The target is a small GTPase from Hexamita inflata, or possibly one domain of it. The binding site spans helical stretches around residues 122–126 and 148–163, a strand at 136–141 and nearby loops, mixing hydrophobic side chains with polar and charged ones.

Target sequence: MPVQLQNQLNIVILGDQQPASYVAKKLWQYSNYVGSFESVSQQYIKVKLNGEKYQLNFKKCCNSMLLQCYSNSDVVVLCYSTTEEQYQKKLINNWYSDIYYQMEGIPIVLVGVNQEQQCMDLKVQNKLQKEIYAQFFVPFLYELDNTYLMMENIVECTLKKRKCRNSRFGFTKLQ

The starting design is a 79-residue minibinder: QEYDSKSALYKAQNKVLSIDDEEYEELQKEFKKEYPNGTKDELVDFLVEYTMKEVGNVKLSDEDKEKLRKFIRLMFNLN

This is the structural model for those sequences.
Amino acid sequence: MPVQLQNQLNIVILGDQQPASYVAKKLWQYSNYVGSFESVSQQYIKVKLNGEKYQLNFKKCCNSMLLQCYSNSDVVVLCYSTTEEQYQKKLINNWYSDIYYQMEGIPIVLVGVNQEQQCMDLKVQNKLQKEIYAQFFVPFLYELDNTYLMMENIVECTLKKRKCRNSRFGFTKLQ
Amino acid sequence: QEYDSKSALYKAQNKVLSIDDEEYEELQKEFKKEYPNGTKDELVDFLVEYTMKEVGNVKLSDEDKEKLRKFIRLMFNLN
Repeated sequence: MPVQLQNQLNIVILGDQQPASYVAKKLWQYSNYVGSFESVSQQYIKVKLNGEKYQLNFKKCCNSMLLQCYSNSDVVVLCYSTTEEQYQKKLINNWYSDIYYQMEGIPIVLVGVNQEQQCMDLKVQNKLQKEIYAQFFVPFLYELDNTYLMMENIVECTLKKRKCRNSRFGFTKLQ
Repeated sequence: QEYDSKSALYKAQNKVLSIDDEEYEELQKEFKKEYPNGTKDELVDFLVEYTMKEVGNVKLSDEDKEKLRKFIRLMFNLN
């Protein structure tokens, strides 16, 4: 098969420095590429999900005023720390507002990071997910690494967008 | 350079994350009706079977079931 067997997705990881860097590092740990995340000029991973091969190209942006530079992205991975004071206000007022203004219509995978506790109030996070119209919510806890779940959700958002509005619900493999 | 995933586990985990308060209350009521003296561990197992059923009657390995159990305990504070 030609190069088209490796579906390529463009991902922008957004959020304050600490949660966004944490999530980017988790994705990078699934790379076979030698070198640290900060030392390479090409940030991508190749993964096999549900028997299908994908290339996930990702970039990190910690400045919400620069989002227009990432207008070609397929999906936003919006990261926040649930241990940060007033994180809900910051997420809605600082990040989601700028995404809405600068990247209208882009799918959002919301990623909550809590490195201090082994639990997260799912009711609060689900409410936040609904307020910003995020397609998915993914928690990361000290002992809970959901990188695979996050990658599955990223692919699902992209495939739904590319397949058009009338596609059926559910995971669809591209071939 | 490729990393394979376990689709059934991830579908079940997404279902867990989608369970809102109303659905959870109904599940607890259904659990209590079937297991009036049920323990937390039995509720966790009930939720494992529910989520597997809801995502298409998937089957998970013993290892993946344990991962889902741990996930449910954390998400619903059933430790």

It meets the target mainly through its N-terminal loop, helix 1 and helix 4. Every mutation below is in the binder, and each variant is made from the best design so far and compared with it. All structures and binding effects described here are predicted by computation, not measured in a laboratory.

## Tyrosine at position 5

What does p.Ser5Tyr do in the N-terminal loop? The variant ranks about the same and is set aside. Ser5 packs against target Leu49, hydrogen-bonds to Glu152 and pairs its backbone with that of Lys48, whereas Tyr5 makes no lasting contact. Losing these interactions at no clear cost suggests that they contribute little here.

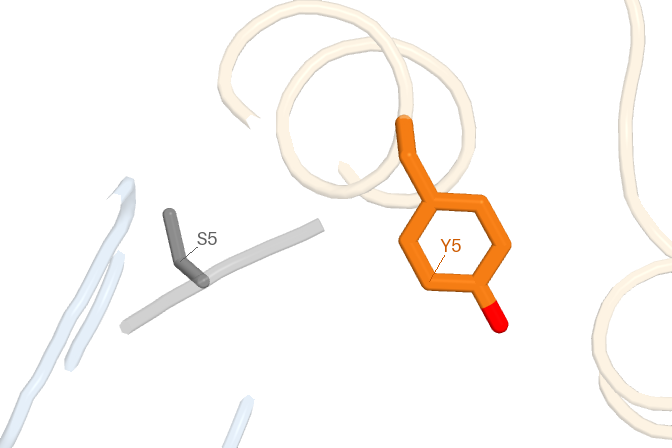
Close-up of p.Ser5Tyr, with the old binder laid onto the new pose and no target residue near enough to draw; close-ups show old side chains in gray, new ones in orange and target residues in blue. Here and below, any dashes link polar atoms that lie close in one sampled model; a bond that most other predictions lack is treated as absent in the text.

## Valine at position 3

How does p.Tyr3Val fare in the same loop? It ranks lower. Tyr3 rests against target Tyr30 and Tyr148 and forms a backbone hydrogen bond with Lys48. A short, branched valine probably cannot replace that aromatic packing, although the variant has no reliable pose to confirm this.

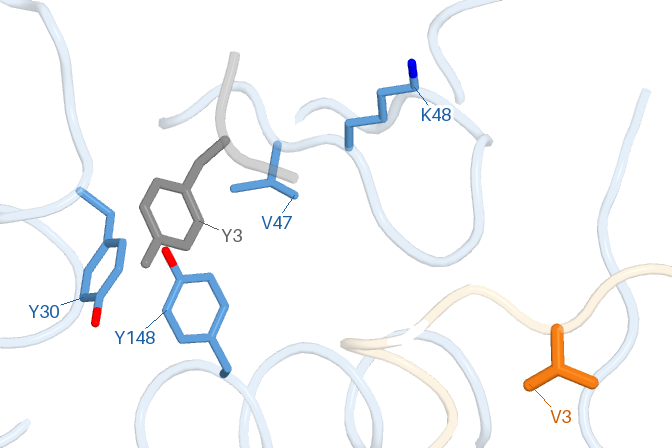
p.Tyr3Val laid onto the earlier pose, with target Tyr30, Val47, Lys48 and Tyr148.

## Tyrosine at position 71

What comes of p.Phe71Tyr in helix 4? The modelled interface deteriorates. Phe71 packs against target Leu144, and with tyrosine the binder's placement becomes uncertain. The added hydroxyl may be hard to accommodate against a hydrophobic surface, where it would shed water without gaining a partner.

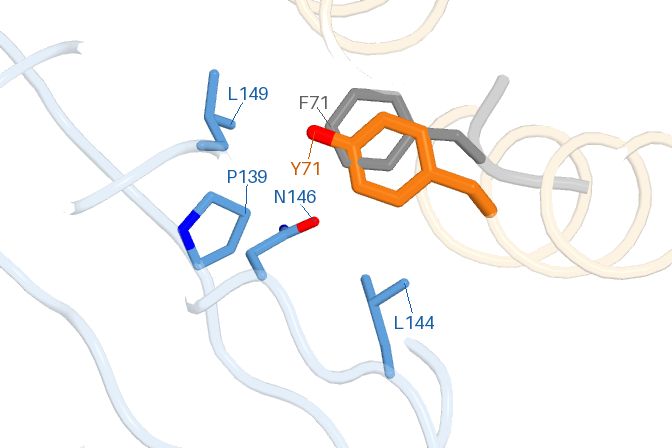
p.Phe71Tyr with target Pro139, Leu144, Asn146 and Leu149.

## Valine at position 75

And p.Met75Val, one turn along that helix? This variant ranks lower. The long, flexible Met75 reaches target Leu122 and Pro139. Valine is shorter and less suited to helices, and either property could explain why no dependable pose emerges.

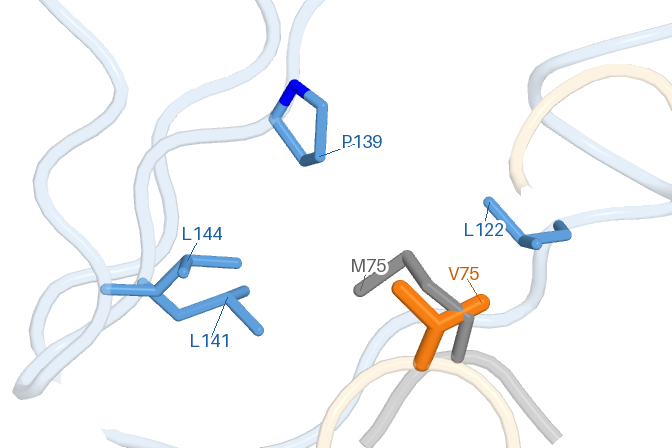
p.Met75Val with target Leu122, Pro139, Leu141 and Leu144.

## Phenylalanine at position 74

What is the effect of p.Leu74Phe, also in helix 4? The design ranks lower. Leu74 lies against target Gln118 and Leu144, while the contacts of Phe74 cannot be assigned with confidence. Extra hydrophobic surface alone does not appear to help here.

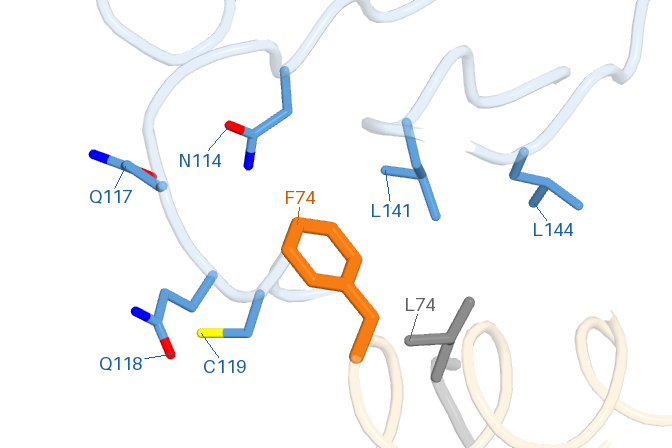
p.Leu74Phe with target Asn114, Gln117, Gln118, Cys119, Leu141 and Leu144.

## Positions 17 and 21

How does the binder respond to p.Leu17Ala + p.Asp21His? Its modelled interface deteriorates. Leu17, in helix 1, packs on target Phe137 and Pro139, and its backbone hydrogen-bonds to Asn126. Asp21, in helix 2, forms a salt bridge with target Lys123. Alanine removes hydrophobic bulk and histidine removes the negative charge, so either could account for the loss and the uncertain pose.

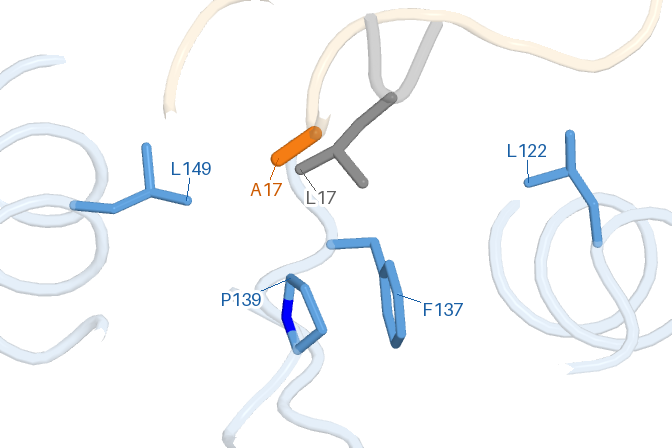
p.Leu17Ala with target Leu122, Phe137, Pro139 and Leu149.

## Phenylalanine at position 13

Where does p.Gln13Phe, in helix 1, leave the design? It ranks lower, with no convincing pose. Gln13 packs against target Leu149, which might seem to invite a hydrophobic replacement. The slender shape or polar tip of glutamine may matter more than that simple match.

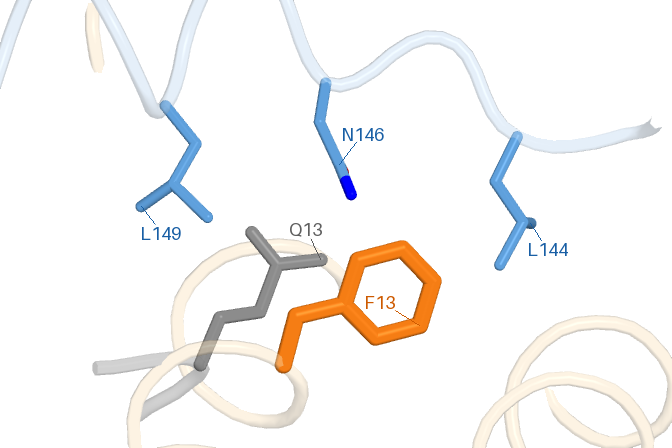
p.Gln13Phe with target Leu144, Asn146 and Leu149.

## Threonine at position 2

What happens with p.Glu2Thr, near the N-terminus? The ranking is essentially unchanged, and the starting design stays. Glu2 forms a salt bridge with target Lys53, whereas the neutral Thr2 has no steady partner. A charge pair at the end of a chain probably adds little, since water competes for both charges.

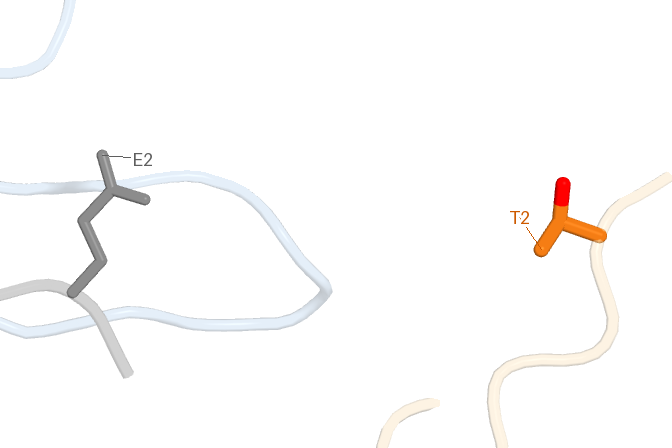
p.Glu2Thr, with the old binder laid onto the new pose and no target residue close enough to draw.

## Glutamine at position 14

What follows from p.Asn14Gln in helix 1? The variant ranks lower. Asn14 packs on target Phe136 and hydrogen-bonds to Asn153. Glutamine offers the same amide on a chain one carbon longer, so the doubtful pose may reflect a shortage of room.

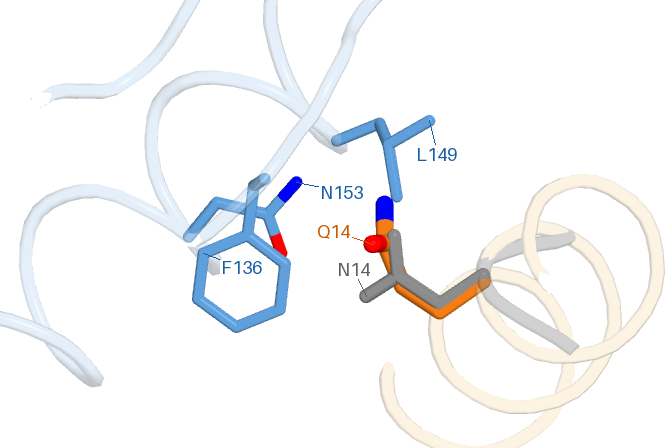
p.Asn14Gln laid onto the earlier pose, with target Phe136, Leu149 and Asn153.

## Threonine at position 10

How does p.Tyr10Thr, a turn earlier in helix 1, compare? The modelled interface improves, and this becomes the best design so far. Tyr10 packs against target Tyr148, Leu149 and Glu152. Thr10 gives up Tyr148, keeps the other contacts and adds a hydrogen bond to Glu152. A small side chain with both a methyl and a hydroxyl seems well matched to a leucine beside a glutamate.

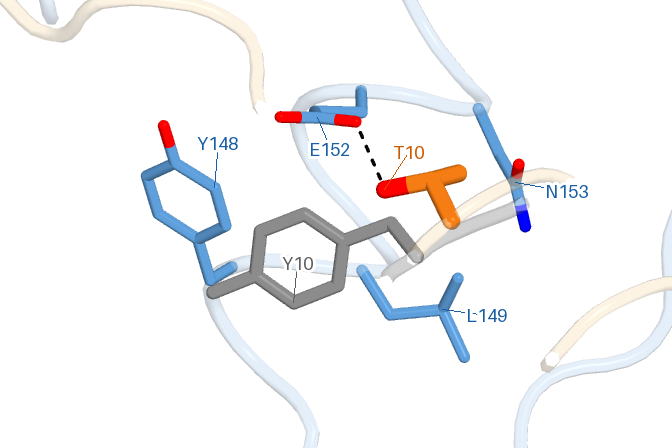
p.Tyr10Thr with target Tyr148, Leu149, Glu152 and Asn153.

## Asparagine at position 71

With Thr10 in place, what does p.Phe71Asn do? It ranks far lower. Phe71 now touches target Leu149 as well as Leu144, and the asparagine variant cannot be placed reliably. Both replacements so far introduce polarity, which suggests that these leucines favor a wholly nonpolar partner.

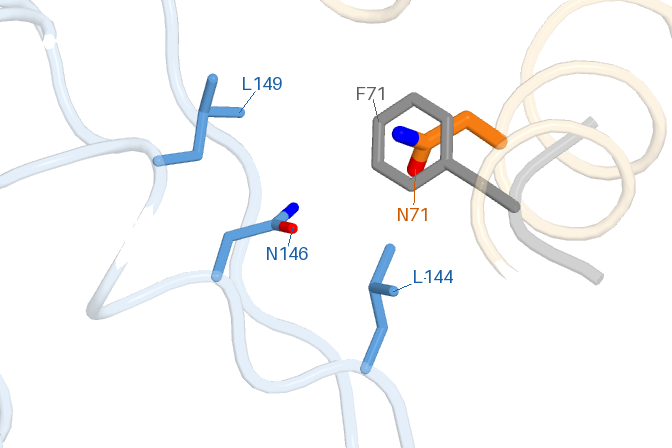
p.Phe71Asn with target Leu144, Asn146 and Leu149.

## Tyrosine at position 17

What about p.Leu17Tyr in helix 1? The modelled interface deteriorates sharply, leaving no trustworthy pose. Leu17 sits against target Phe137 and Pro139, with its backbone bonded to Asn126. Tyrosine may be too long or too polar for this spot. Together with the earlier alanine pair, this hints at a need for medium hydrophobic bulk.

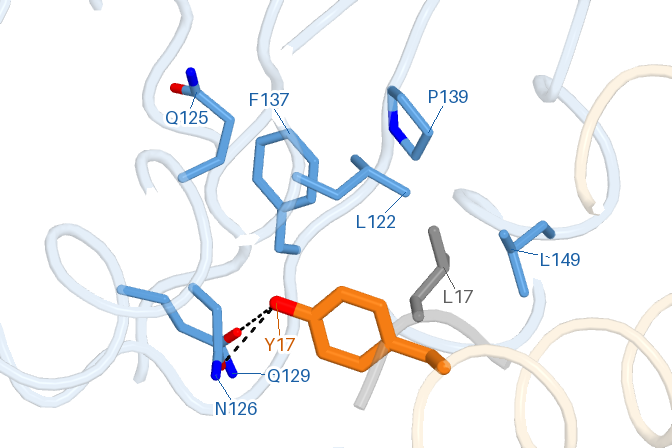
p.Leu17Tyr with target Leu122, Gln125, Asn126, Gln129, Phe137, Pro139 and Leu149.

## Positions 14 and 74

What results from p.Asn14Thr + p.Leu74Tyr, in helices 1 and 4? The variant ranks higher, and both mutations are carried forward. Thr14 keeps the packing on target Phe136 but loses the hydrogen bond to Asn153. Leu74 touches only Leu144 in the preceding design, while Tyr74 also reaches Gln118 and Leu141.

The pose shifts as well. Binder Lys6 gains contact with target Glu152 and a hydrogen bond to Asn153. Binder Glu2 loses its salt bridge to Lys53, and Tyr3 leaves Lys48 and Tyr148. Neither mutation can take the credit alone: since phenylalanine at 74 ranks lower, the tyrosine hydroxyl, the compact Thr14 or the new pose could each matter.

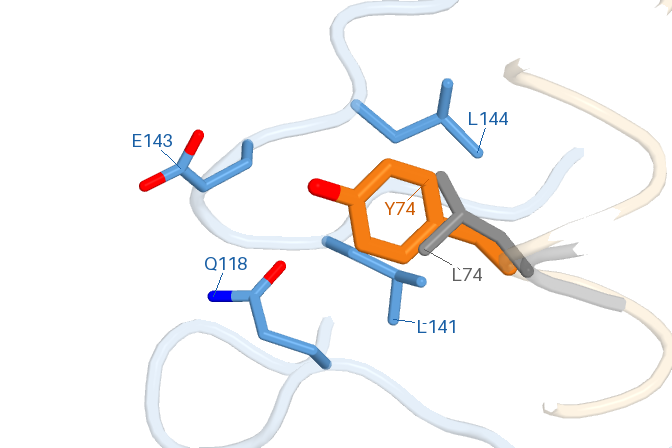
p.Leu74Tyr with target Gln118, Leu141, Glu143 and Leu144.

## Positions 13 and 17

How does p.Gln13Arg + p.Leu17Ala turn out in helix 1? It ranks much lower and has no credible pose. Arginine puts a charge where Gln13 meets target Leu149, and alanine removes most of the side chain that packs on Phe137 and Pro139. Both changes are plausibly harmful, but their effects cannot be separated.

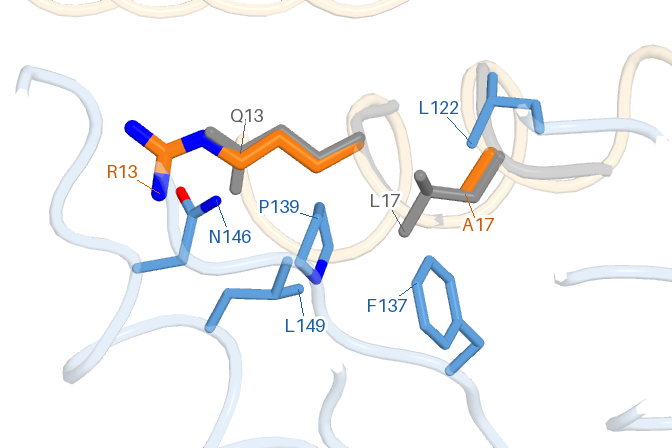
p.Gln13Arg + p.Leu17Ala laid onto the earlier pose, with target Leu122, Phe137, Pro139, Asn146 and Leu149.

## Leucine at position 6

What does p.Lys6Leu bring to the N-terminal loop? The modelled interface improves greatly, making this the best design so far. Lys6 packs on target Phe136, Glu152, Asn153 and Glu156, with a hydrogen bond to Asn153 and a salt bridge to Glu156. Leu6 keeps only the packing on the glutamates and the backbone hydrogen bond to Asn50.

Meanwhile, binder Ser5 gains hydrogen bonds to Glu156 through its backbone and side chain. Leucine may cover the nonpolar stems of the glutamates without the cost of burying a charge, while freeing Glu156 for Ser5.

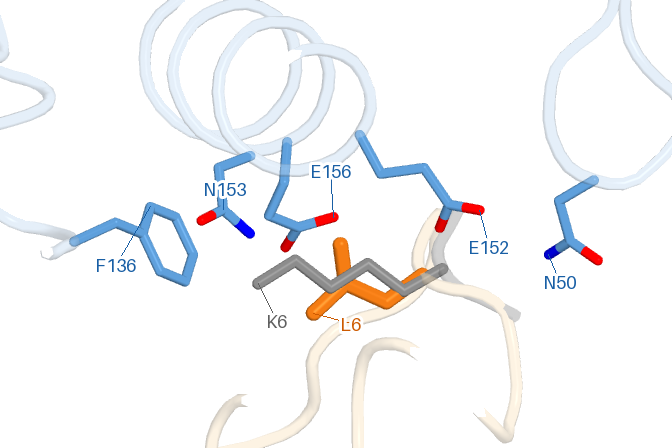
p.Lys6Leu with target Asn50, Phe136, Glu152, Asn153 and Glu156.

## Positions 13 and 71

What is the outcome of p.Gln13Leu + p.Phe71Tyr, in helices 1 and 4? The variant ranks far lower. Leu13 only grazes target Leu149, on which Gln13 packs. Phe71 by now contacts Pro139, Leu144, Asn146 and Leu149, but Tyr71 retains just Leu144. Binder Lys70 also loses its hydrogen bond to the Glu143 backbone, and Tyr74 leaves Gln118. Tyr71 ranks lower on its own in the starting design, so it probably contributes, while the share of Leu13 is unknown.

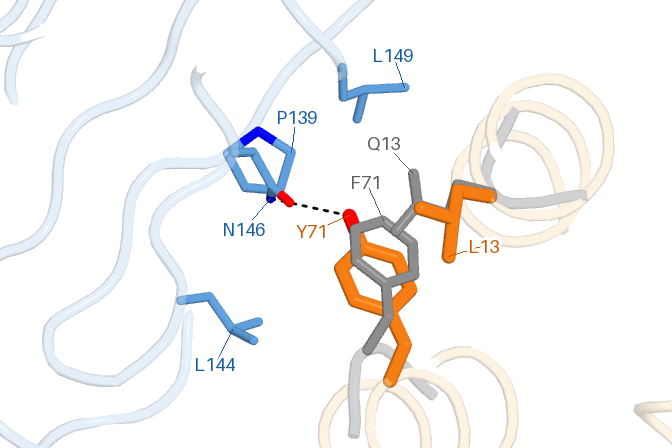
p.Gln13Leu + p.Phe71Tyr with target Pro139, Leu144, Asn146 and Leu149.

## Tyrosine at position 7

How does p.Ser7Tyr affect the loop? The modelled interface deteriorates markedly. Ser7 sits against target Asn50 and hydrogen-bonds to Glu152 through both backbone and side chain. Tyrosine holds its hydroxyl much farther out and probably cannot reproduce this close arrangement, though its pose is too uncertain to tell.

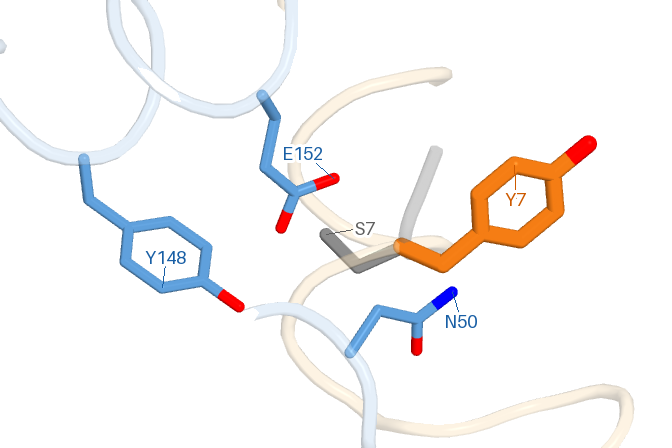
p.Ser7Tyr laid onto the earlier pose, with target Asn50, Tyr148 and Glu152.

## What the target favors

The best design overall carries p.Lys6Leu + p.Tyr10Thr + p.Asn14Thr + p.Leu74Tyr. It ranks far higher than the start, and its interface is predicted with confidence.

Final sequence: QEYDSLSALTKAQTKVLSIDDEEYEELQKEFKKEYPNGTKDELVDFLVEYTMKEVGNVKLSDEDKEKLRKFIRYMFNLN

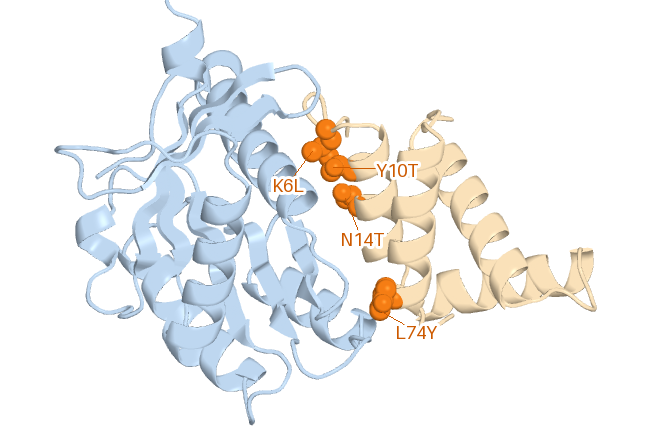
The whole final complex, with the target in pale blue, the binder in pale orange and the side chains that differ from the start as orange spheres.

The predictions favor a hydrophobic center on target Leu122, Phe137, Pro139, Leu144 and Leu149. The binder covers it with a medium aliphatic side chain at 17 (leucine), a nonpolar ring at 71 (phenylalanine) and a long, flexible one at 75 (methionine). Gln13 is best left against Leu149. Compact Thr14 on Phe136 and aromatic Tyr74 along Gln118, Leu141 and Leu144 are favored as a pair.

Near target Glu152 and Glu156, the predictions favor small hydroxyl-bearing residues at binder positions 7 and 10, and leucine over lysine at 6. Ser5 also hydrogen-bonds here, though it is varied only in the starting pose. Salt bridges are no guarantee of stronger predicted binding: those from Glu2 and Lys6 are dispensable, and that from Asp21 to target Lys123 is never tested alone.

The changes to avoid, according to the predictions, are polar groups at 71, bulky rings at 7, 13 and 17, a longer amide at 14, valine at 3 or 75 and probably alanine at 17.